Mutating a nanobody against an IS200/IS605 family transposase

The target was an IS200/IS605 family transposase from Dyadobacter chenwenxiniae, or possibly one domain of it.

Target sequence: MADTFSQVHLHFIFTPKFRASLIAPSWEADLHKYITGITKKNAHRMLAINGTADHVHMLIGFQTTQSIAAFMQDVKADSAQWINNNKFCKSRFEWQAGYGVFSYSKSNVDNVIQYILKQKEHHQKVSFIDEYRLILEKFGVDFKEGYIFKSPE

Starting nanobody, numbered sequentially along the chain: QVQLVESGGGSVQAGGSLRLSCAASGRTFSINTMAWFRQAPGKERENVAVIILSGGETYYAESVKGRFTISRDNAKNTVYLQMNSLKPEDTAVYYCAATNAFVFYLSTSNVYEYWGQGTQVTVSS

Predicted complex (target, then binder):
């Protein structure tokens, strides 16, 4: 590890291609464990992971030695291959291109973890796309409605 | 629903040991993280130990590291807190807590969905 001093906390959000509800309860926990393993192999610290059938949230203590893009490419490629090798889906599983990533100060980490851990309860009332829109607005990120995690046309 | 029942609390002299147990029942197949919290009089509830049930990963508060060990017996749906070298400042009501999510971190109590009734631990000097 380099002698860089950092406290970098990143909240990642990503979804199956076309926001498909493909992540079944029967293997969701195994997927979260697998992604945690990928995160540890890349020398980052998984703080919390949860989600629903159509998306994943994770909060990571992130090491400055790797680009965010390289990390997410590893996560998506390796976990999709693992899903397909285990034949958890009837057709080939793919993640949607793109992902949300948002940084938080150390003082906000507990609140973000609480948010992540309550994902299934939260989405009983709020769709994933509505939740994601609210996050983008909170962070002041400009977006076009038709381009955030596009569904098939 | 998940129900949690703690046992093993009591009084002990400083330097002594106690082993707490937390038996889980109900829909336990969905539980992925369990933890022990404690609350001393006049203080906020403090997360002292966390265990990930599937992999056995553990996390400890600095105040108990090296003295307390959290462990699991998945066949019995039970977690344990072995408390060694007890000090008067360990006196508190100890609570077992559980959640469906994976939590790799000492957190506030609001993270946990299911709670036991608590068991008193008293360490006399």
């Amino acid at each position: 590890m380099a002698d860089t001093f950092s406290q970098v906390h990143l909240h990642f959000i990503f979804t199956p291609k076309f926001r498909a509800s493909l992540i079944a309860p029967s293997w969701e926990a195994d997927l979260h464990k697998y992604i945690t393993g990928i995160t540890k192999k890349n020398a980052h610290r998984m703080l919390a992971i949860n989600g629903t059938a159509d998306h994943v949230h994770m909060l990571i203590g992130f090491q400055t030695t790797q680009s965010i893009a390289a990390f997410m490419q590893d996560v998506k490629a390796d976990s999709a291959q693992w899903i397909n090798n285990n034949k958890f889906c009837k057709s080939r599983f793919e993640w949607q291109a793109g992902y949300g990533v948002f940084s938080y100060s150390k003082s906000n980490v507990d609140n973000v973890i609480q948010y992540i851990l309550k994902q299934k309860e939260h989405h009983q009332k709020v769709s994933f796309i509505d939740e994601y829109r609210l996050i983008l607005e909170k962070f002041g990120v400009d977006f076009k409605e038709g381009y955030i995690f596009k569904s098939p046309e | 629903q998940v129900q949690l029942v703690e046992s093993g609390g009591g009084s002990v002299q400083a330097g002594g040991s106690l082993r707490l147990s937390c038996a889980a029942s109900g829909r336990t197949f969905s539980i992925n993280t369990m933890a022990w919290f404690r609350q001393a009089p006049g203080k906020e509830r403090e997360n002292v130990a966390v265990i990930i049930l599937s992999g056995g990963e553990t996390y400890y508060a600095e105040s108990v590291k090296g003295r307390f060990t959290i462990s699991r017996d998945n066949a019995k749906n039970t977690v344990y807190l072995q408390m060694n070298s007890l000090k008067p400042e360990d006196t508190a009501v100890y609570y077992c807590a559980a959640t469906n999510a994976f939590v790799f971190y000492l957190s506030t109590s609001n993270v946990y969905e299911y709670w036991g009734q608590g068991t008193q631990v008293t360490v006399s000097s």

All structures and binding outcomes described here were predicted by computer, and none was measured.

The first round tried T108P in the nanobody's CDR3 loop, and the mutation was predicted to impair binding. Thr108 had only grazed Asp110, on a helix of the target, yet the proline variant could not be placed reliably. So little contact was at stake that the cause may have been the loop's shape, since proline restricts the backbone and removes its amide hydrogen.

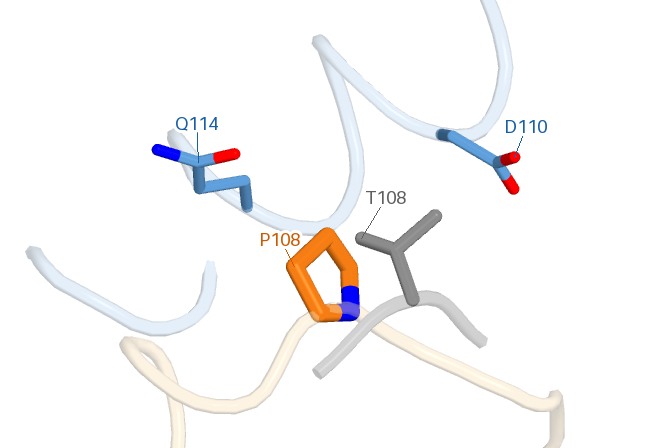
Close-up of T108P, with the old side chain in gray, the new one in orange and the target's Asp110 and Gln114 in blue. Here and below, any dashes link polar atoms that lie close in one sampled model; the text goes by what most predictions agree on, which may be fewer bonds.

Round two made A101L, also in CDR3, and ranked lower than the starting design, which remained the current lead. Ala101 had nestled between the target's Asn50, on a strand, and Leu117, on a helix. With leucine there, no dependable complex emerged. A larger hydrophobic side chain can bury more surface, but it needs room, and this site may have had little.

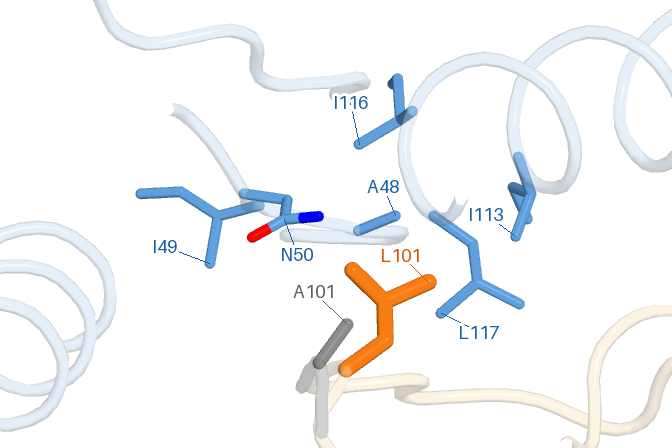
A101L beside target residues including Ile49, Asn50, Ile113 and Leu117.

For Y105P, in round three, the predicted effect was negative. The binder's Tyr105 had rested against the target's Val109 and Ile113 and formed a hydrogen bond with its Asp110. The proline variant's position on the target was uncertain. Proline offered less nonpolar reach and could also have distorted the neighboring binder residue, Phe104, whose backbone was hydrogen-bonded to that of the target's Leu47.

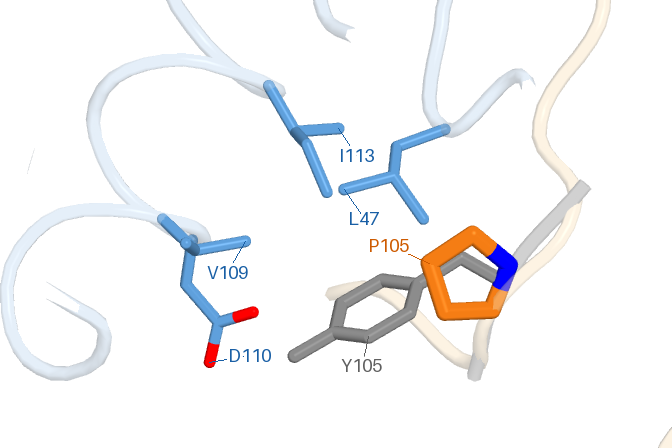
Y105P with the target's Leu47, Val109, Asp110 and Ile113.

In round four, A101I was predicted to diminish binding. Where alanine had fitted against the target's Asn50 and Leu117, isoleucine left the arrangement of the complex in doubt. Isoleucine branches closer to the backbone than leucine does, so two different shapes of added bulk had now fared poorly, which suggested a tight space.

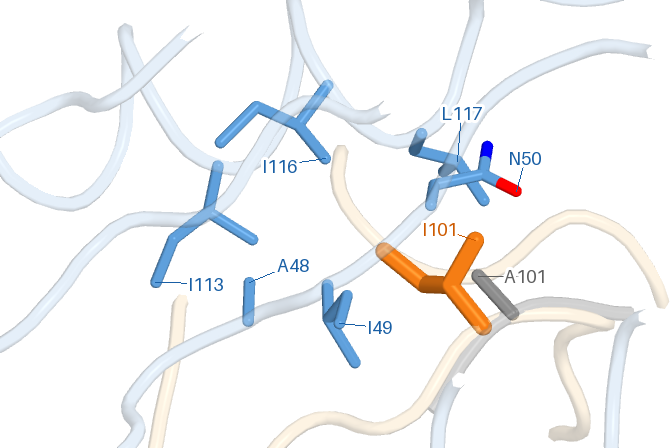
A101I among target residues including Ala48, Asn50, Ile113 and Leu117.

Round five introduced Y105K, which ranked lower. Lysine might in principle have paired with the target's Asp110, the tyrosine's hydrogen-bond partner, but no trustworthy structure was obtained to show this. A flexible, charged side chain was plausibly a poor substitute for a ring lying against the target's nonpolar Val109 and Ile113.

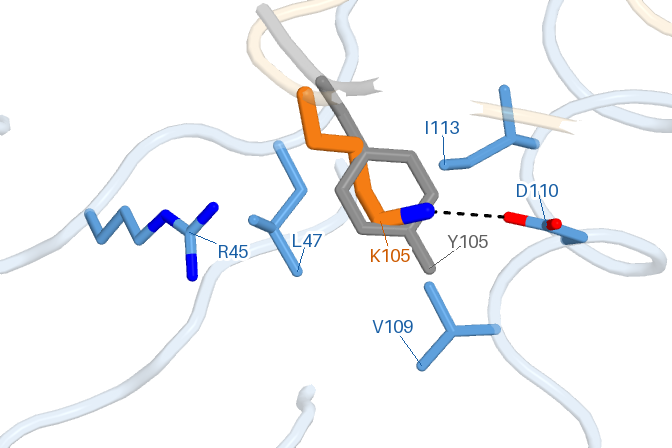
Y105K shown with Arg45, Leu47, Val109, Asp110 and Ile113 of the target.

The sixth round, N110Y, was predicted to impair binding. The binder's Asn110 had lain against Gln114 on the target helix, and the tyrosine variant had no clear docking position. A small amide suits a polar neighbor such as glutamine, and a large ring may have crowded it, although no new contacts were available to confirm that.

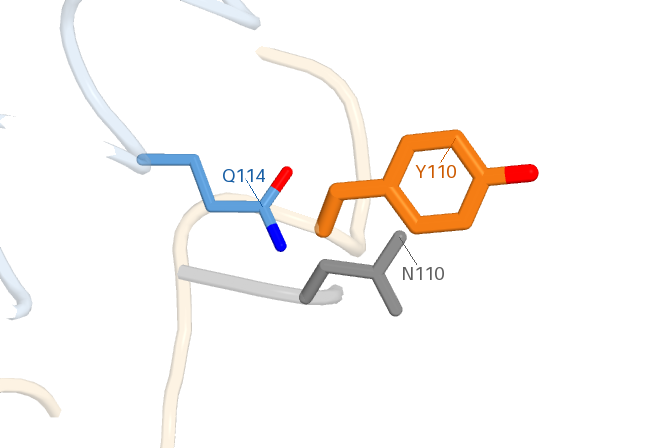
N110Y next to the target's Gln114.

T108V followed in round seven, and its predicted effect was negative. Valine is nearly the same shape as threonine, with a methyl group in place of the hydroxyl. Threonine's faint contact with the target's Asp110 gave way to an unresolved binding mode. A wholly nonpolar branch may have been unwelcome beside that acidic residue, but the contacts explained little.

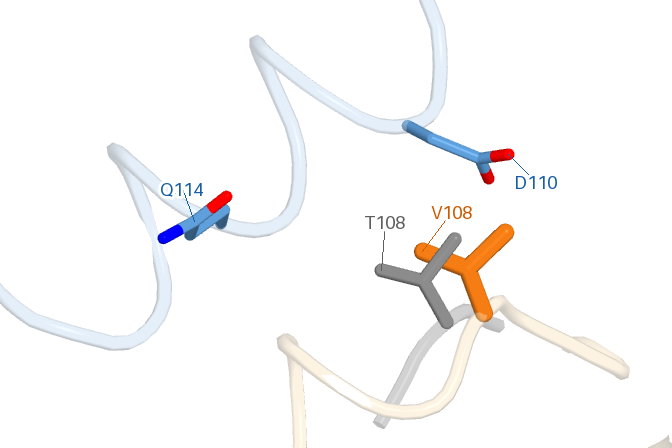
T108V near Asp110 and Gln114 of the target.

Round eight made V111G, which was predicted to boost binding greatly and became the current lead. The binder's Val111 had pressed against the target's Gln114 and Leu117, whereas glycine only brushed those residues and Lys118. Elsewhere, the binder's Asn100 gained contact with the target's Lys120 and its Tyr112 with the target's Leu117, while Tyr105 lost its hydrogen bond to the target's Asp110. Removing the side chain probably let CDR3 settle differently against the helix, through less bulk or more backbone freedom. A residue can touch the target and still hinder the fit of its neighbors.

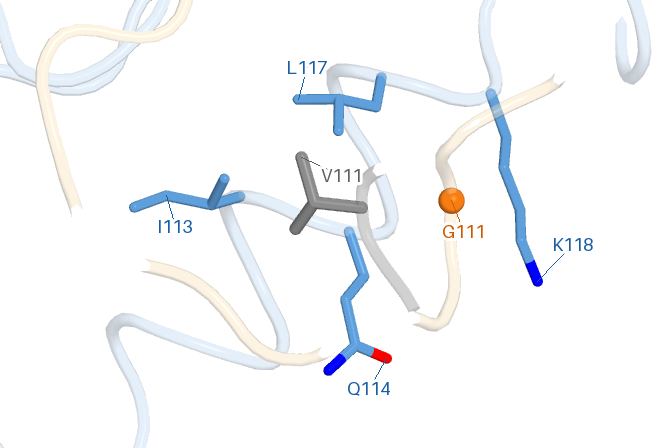
V111G facing the target's Ile113, Gln114, Leu117 and Lys118.

In round nine, A101K ranked far lower than this new lead. Alanine had kept its place against the target's Asn50 and Leu117, but the lysine variant could not be positioned with any certainty. A long, charged side chain was likely hard to accommodate in a confined, partly hydrophobic spot.

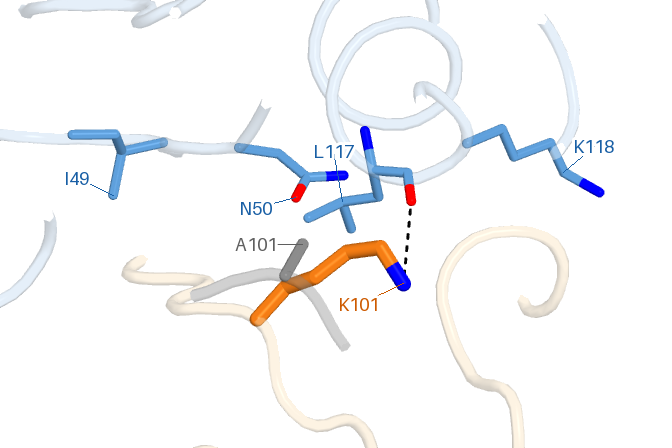
A101K with the target's Ile49, Asn50, Leu117 and Lys118.

Round ten tried A101S, and the mutation was predicted to diminish binding sharply. Serine adds only a hydroxyl to alanine, yet the fit against the target's Asn50 and Leu117 was replaced by an unreliable complex. Burying a hydroxyl without a partner is costly, so the site seemed to need a side chain both small and nonpolar. Because the lead had changed, this drop did not show that serine was worse than leucine or isoleucine.

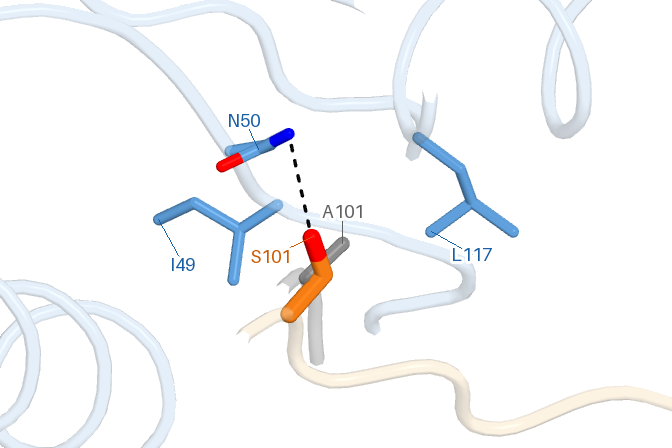
A101S alongside Ile49, Asn50 and Leu117 of the target.

With G111Y, in round eleven, the predicted effect was strongly negative. Glycine had lightly skimmed the target's Gln114, Leu117 and Lys118, and tyrosine yielded no convincing placement. Together with the earlier valine, this suggested that a bulky side chain here kept the loop from lying well against the helix.

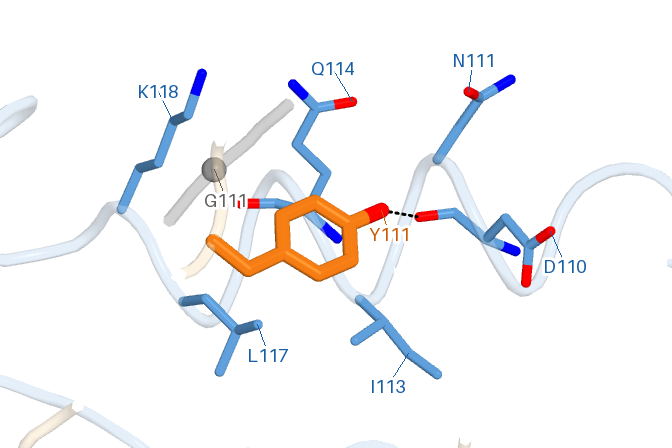
G111Y with target residues including Ile113, Gln114, Leu117 and Lys118.

Round twelve tested Y105W, which ranked lower than the current lead. Tyrosine had still been in contact with the target's Val109 and Ile113. Tryptophan gave up those contacts and made only a glancing one with Leu47 on the target's strand. Its broad, rigid ring system apparently could not sit closely against either surface.

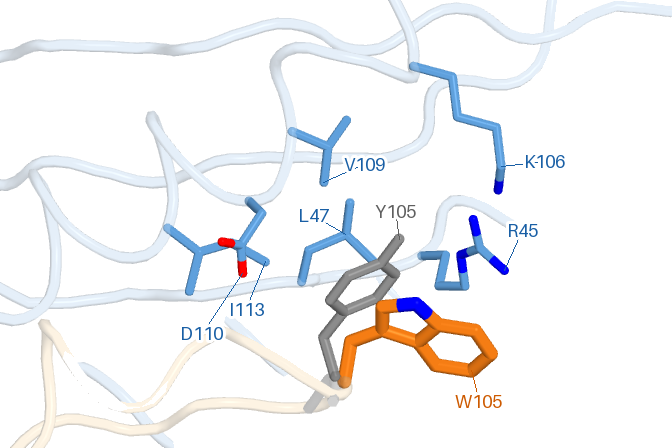
Y105W among target residues including Leu47, Val109 and Ile113.

N100D, the CDR3 mutation of round thirteen, was predicted to impair binding. Aspartate kept asparagine's contact with Lys120, in a target loop, and added a salt bridge to it. The binder's Thr108 and Gly111 also gained backbone hydrogen bonds to the target's Gln114. These additions did not account for the result. One possibility is that the salt bridge failed to repay the cost of stripping water from the new charge.

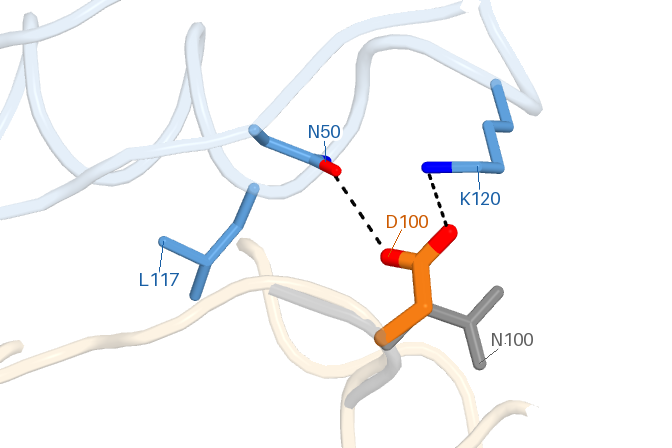
N100D with the target's Asn50, Leu117 and Lys120.

In round fourteen, Y105I was predicted to improve binding, and it joined V111G in the current lead. Isoleucine traded the tyrosine's contacts with the target's Val109 and Ile113 for a snug one with its Leu47. A compact, branched hydrocarbon seemed to match that leucine better than bulky tryptophan had, without lysine's charge or proline's backbone constraint. Isoleucine also favors an extended backbone, which may have supported the adjacent Phe104 of the binder in its pairing with the target's strand.

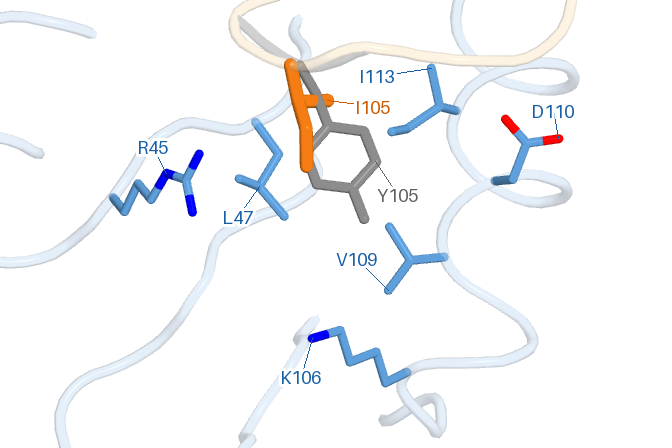
Y105I beside target residues including Arg45, Leu47, Val109 and Ile113.

Round fifteen made S107A in CDR3, which left predicted binding essentially unchanged, so serine was kept. Both residues made only marginal contact with the target's Asp110 and Ile113. The hydroxyl therefore appeared to contribute little, and either small side chain could be accommodated.

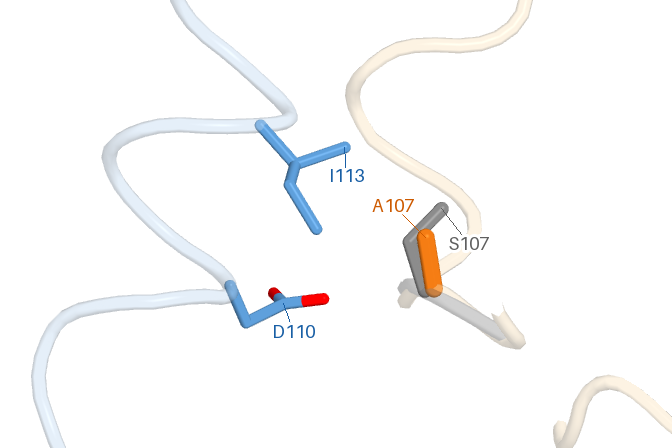
S107A near the target's Asp110 and Ile113.

Round sixteen introduced T108G, which ranked higher and was carried forward. In the current lead, Thr108 had by then come to lie against the target's Asp110, with hydrogen bonds to Asp110 and Gln114 as well as a backbone hydrogen bond to Asp110. Glycine retained only the backbone bond, while the binder's Asn110 gained a backbone hydrogen bond to the target's Gln114. Freedom to adjust the loop may have been worth more than threonine's side-chain contacts. That would also fit the losses with the conformationally restricted proline and valine, though they were tested in the starting design.

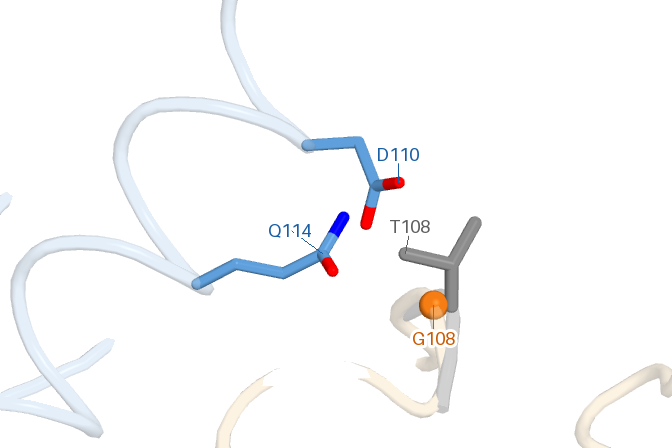
T108G with Asp110 and Gln114 of the target.

The best design overall combined V111G, Y105I and T108G, and it ranked far higher than the starting nanobody, with a confidently predicted interface.

Final sequence: QVQLVESGGGSVQAGGSLRLSCAASGRTFSINTMAWFRQAPGKERENVAVIILSGGETYYAESVKGRFTISRDNAKNTVYLQMNSLKPEDTAVYYCAATNAFVFILSGSNGYEYWGQGTQVTVSS

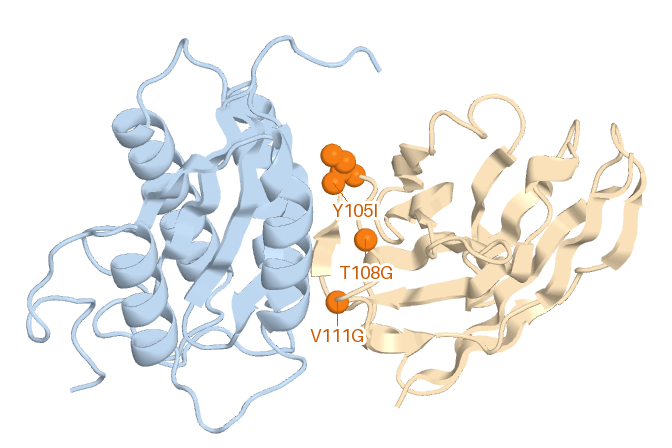
The whole final complex, with the target in pale blue, the binder in pale orange and the side chains that differ from the start as orange spheres.

The predictions favored a binder whose CDR3 laid hydrophobic side chains along the target's strand and neighboring helices. In the final model, the binder's Phe102 contacted the target's Ala29, His32, Lys33 and Ile49, and its Phe104 contacted Thr36, Met46 and Leu47. The two phenylalanines also made backbone-to-backbone hydrogen bonds with the target's Ile49 and Leu47, respectively. The binder's Val103 and Tyr112 covered the target's Leu117, and Ser54 of CDR2 met the target's Lys33. None of these binder residues was mutated, so their importance was inferred from structure alone.

Among the binder positions tested, the predictions favored small, nonpolar alanine at 101, against the target's Asn50 and Leu117, and compact, hydrophobic isoleucine at 105, against its Leu47. Glycine was preferred at 108 and 111, probably because it let the loop fit the helix bearing the target's Asp110 and Gln114. Neutral asparagine was favored at 100, beside the target's Lys120, and at 110, where it ended up hydrogen-bonded to the target's Gln114 and Lys118. Position 107 accepted serine or alanine.

The predictions disfavored added bulk or polarity at binder position 101, aspartate at 100, proline, lysine or tryptophan at 105, proline or valine at 108, tyrosine at 110, and valine or tyrosine at 111. Overall, they favored close hydrophobic fit along the strand and small, flexible residues beside the helix, even at the price of some side-chain hydrogen bonds.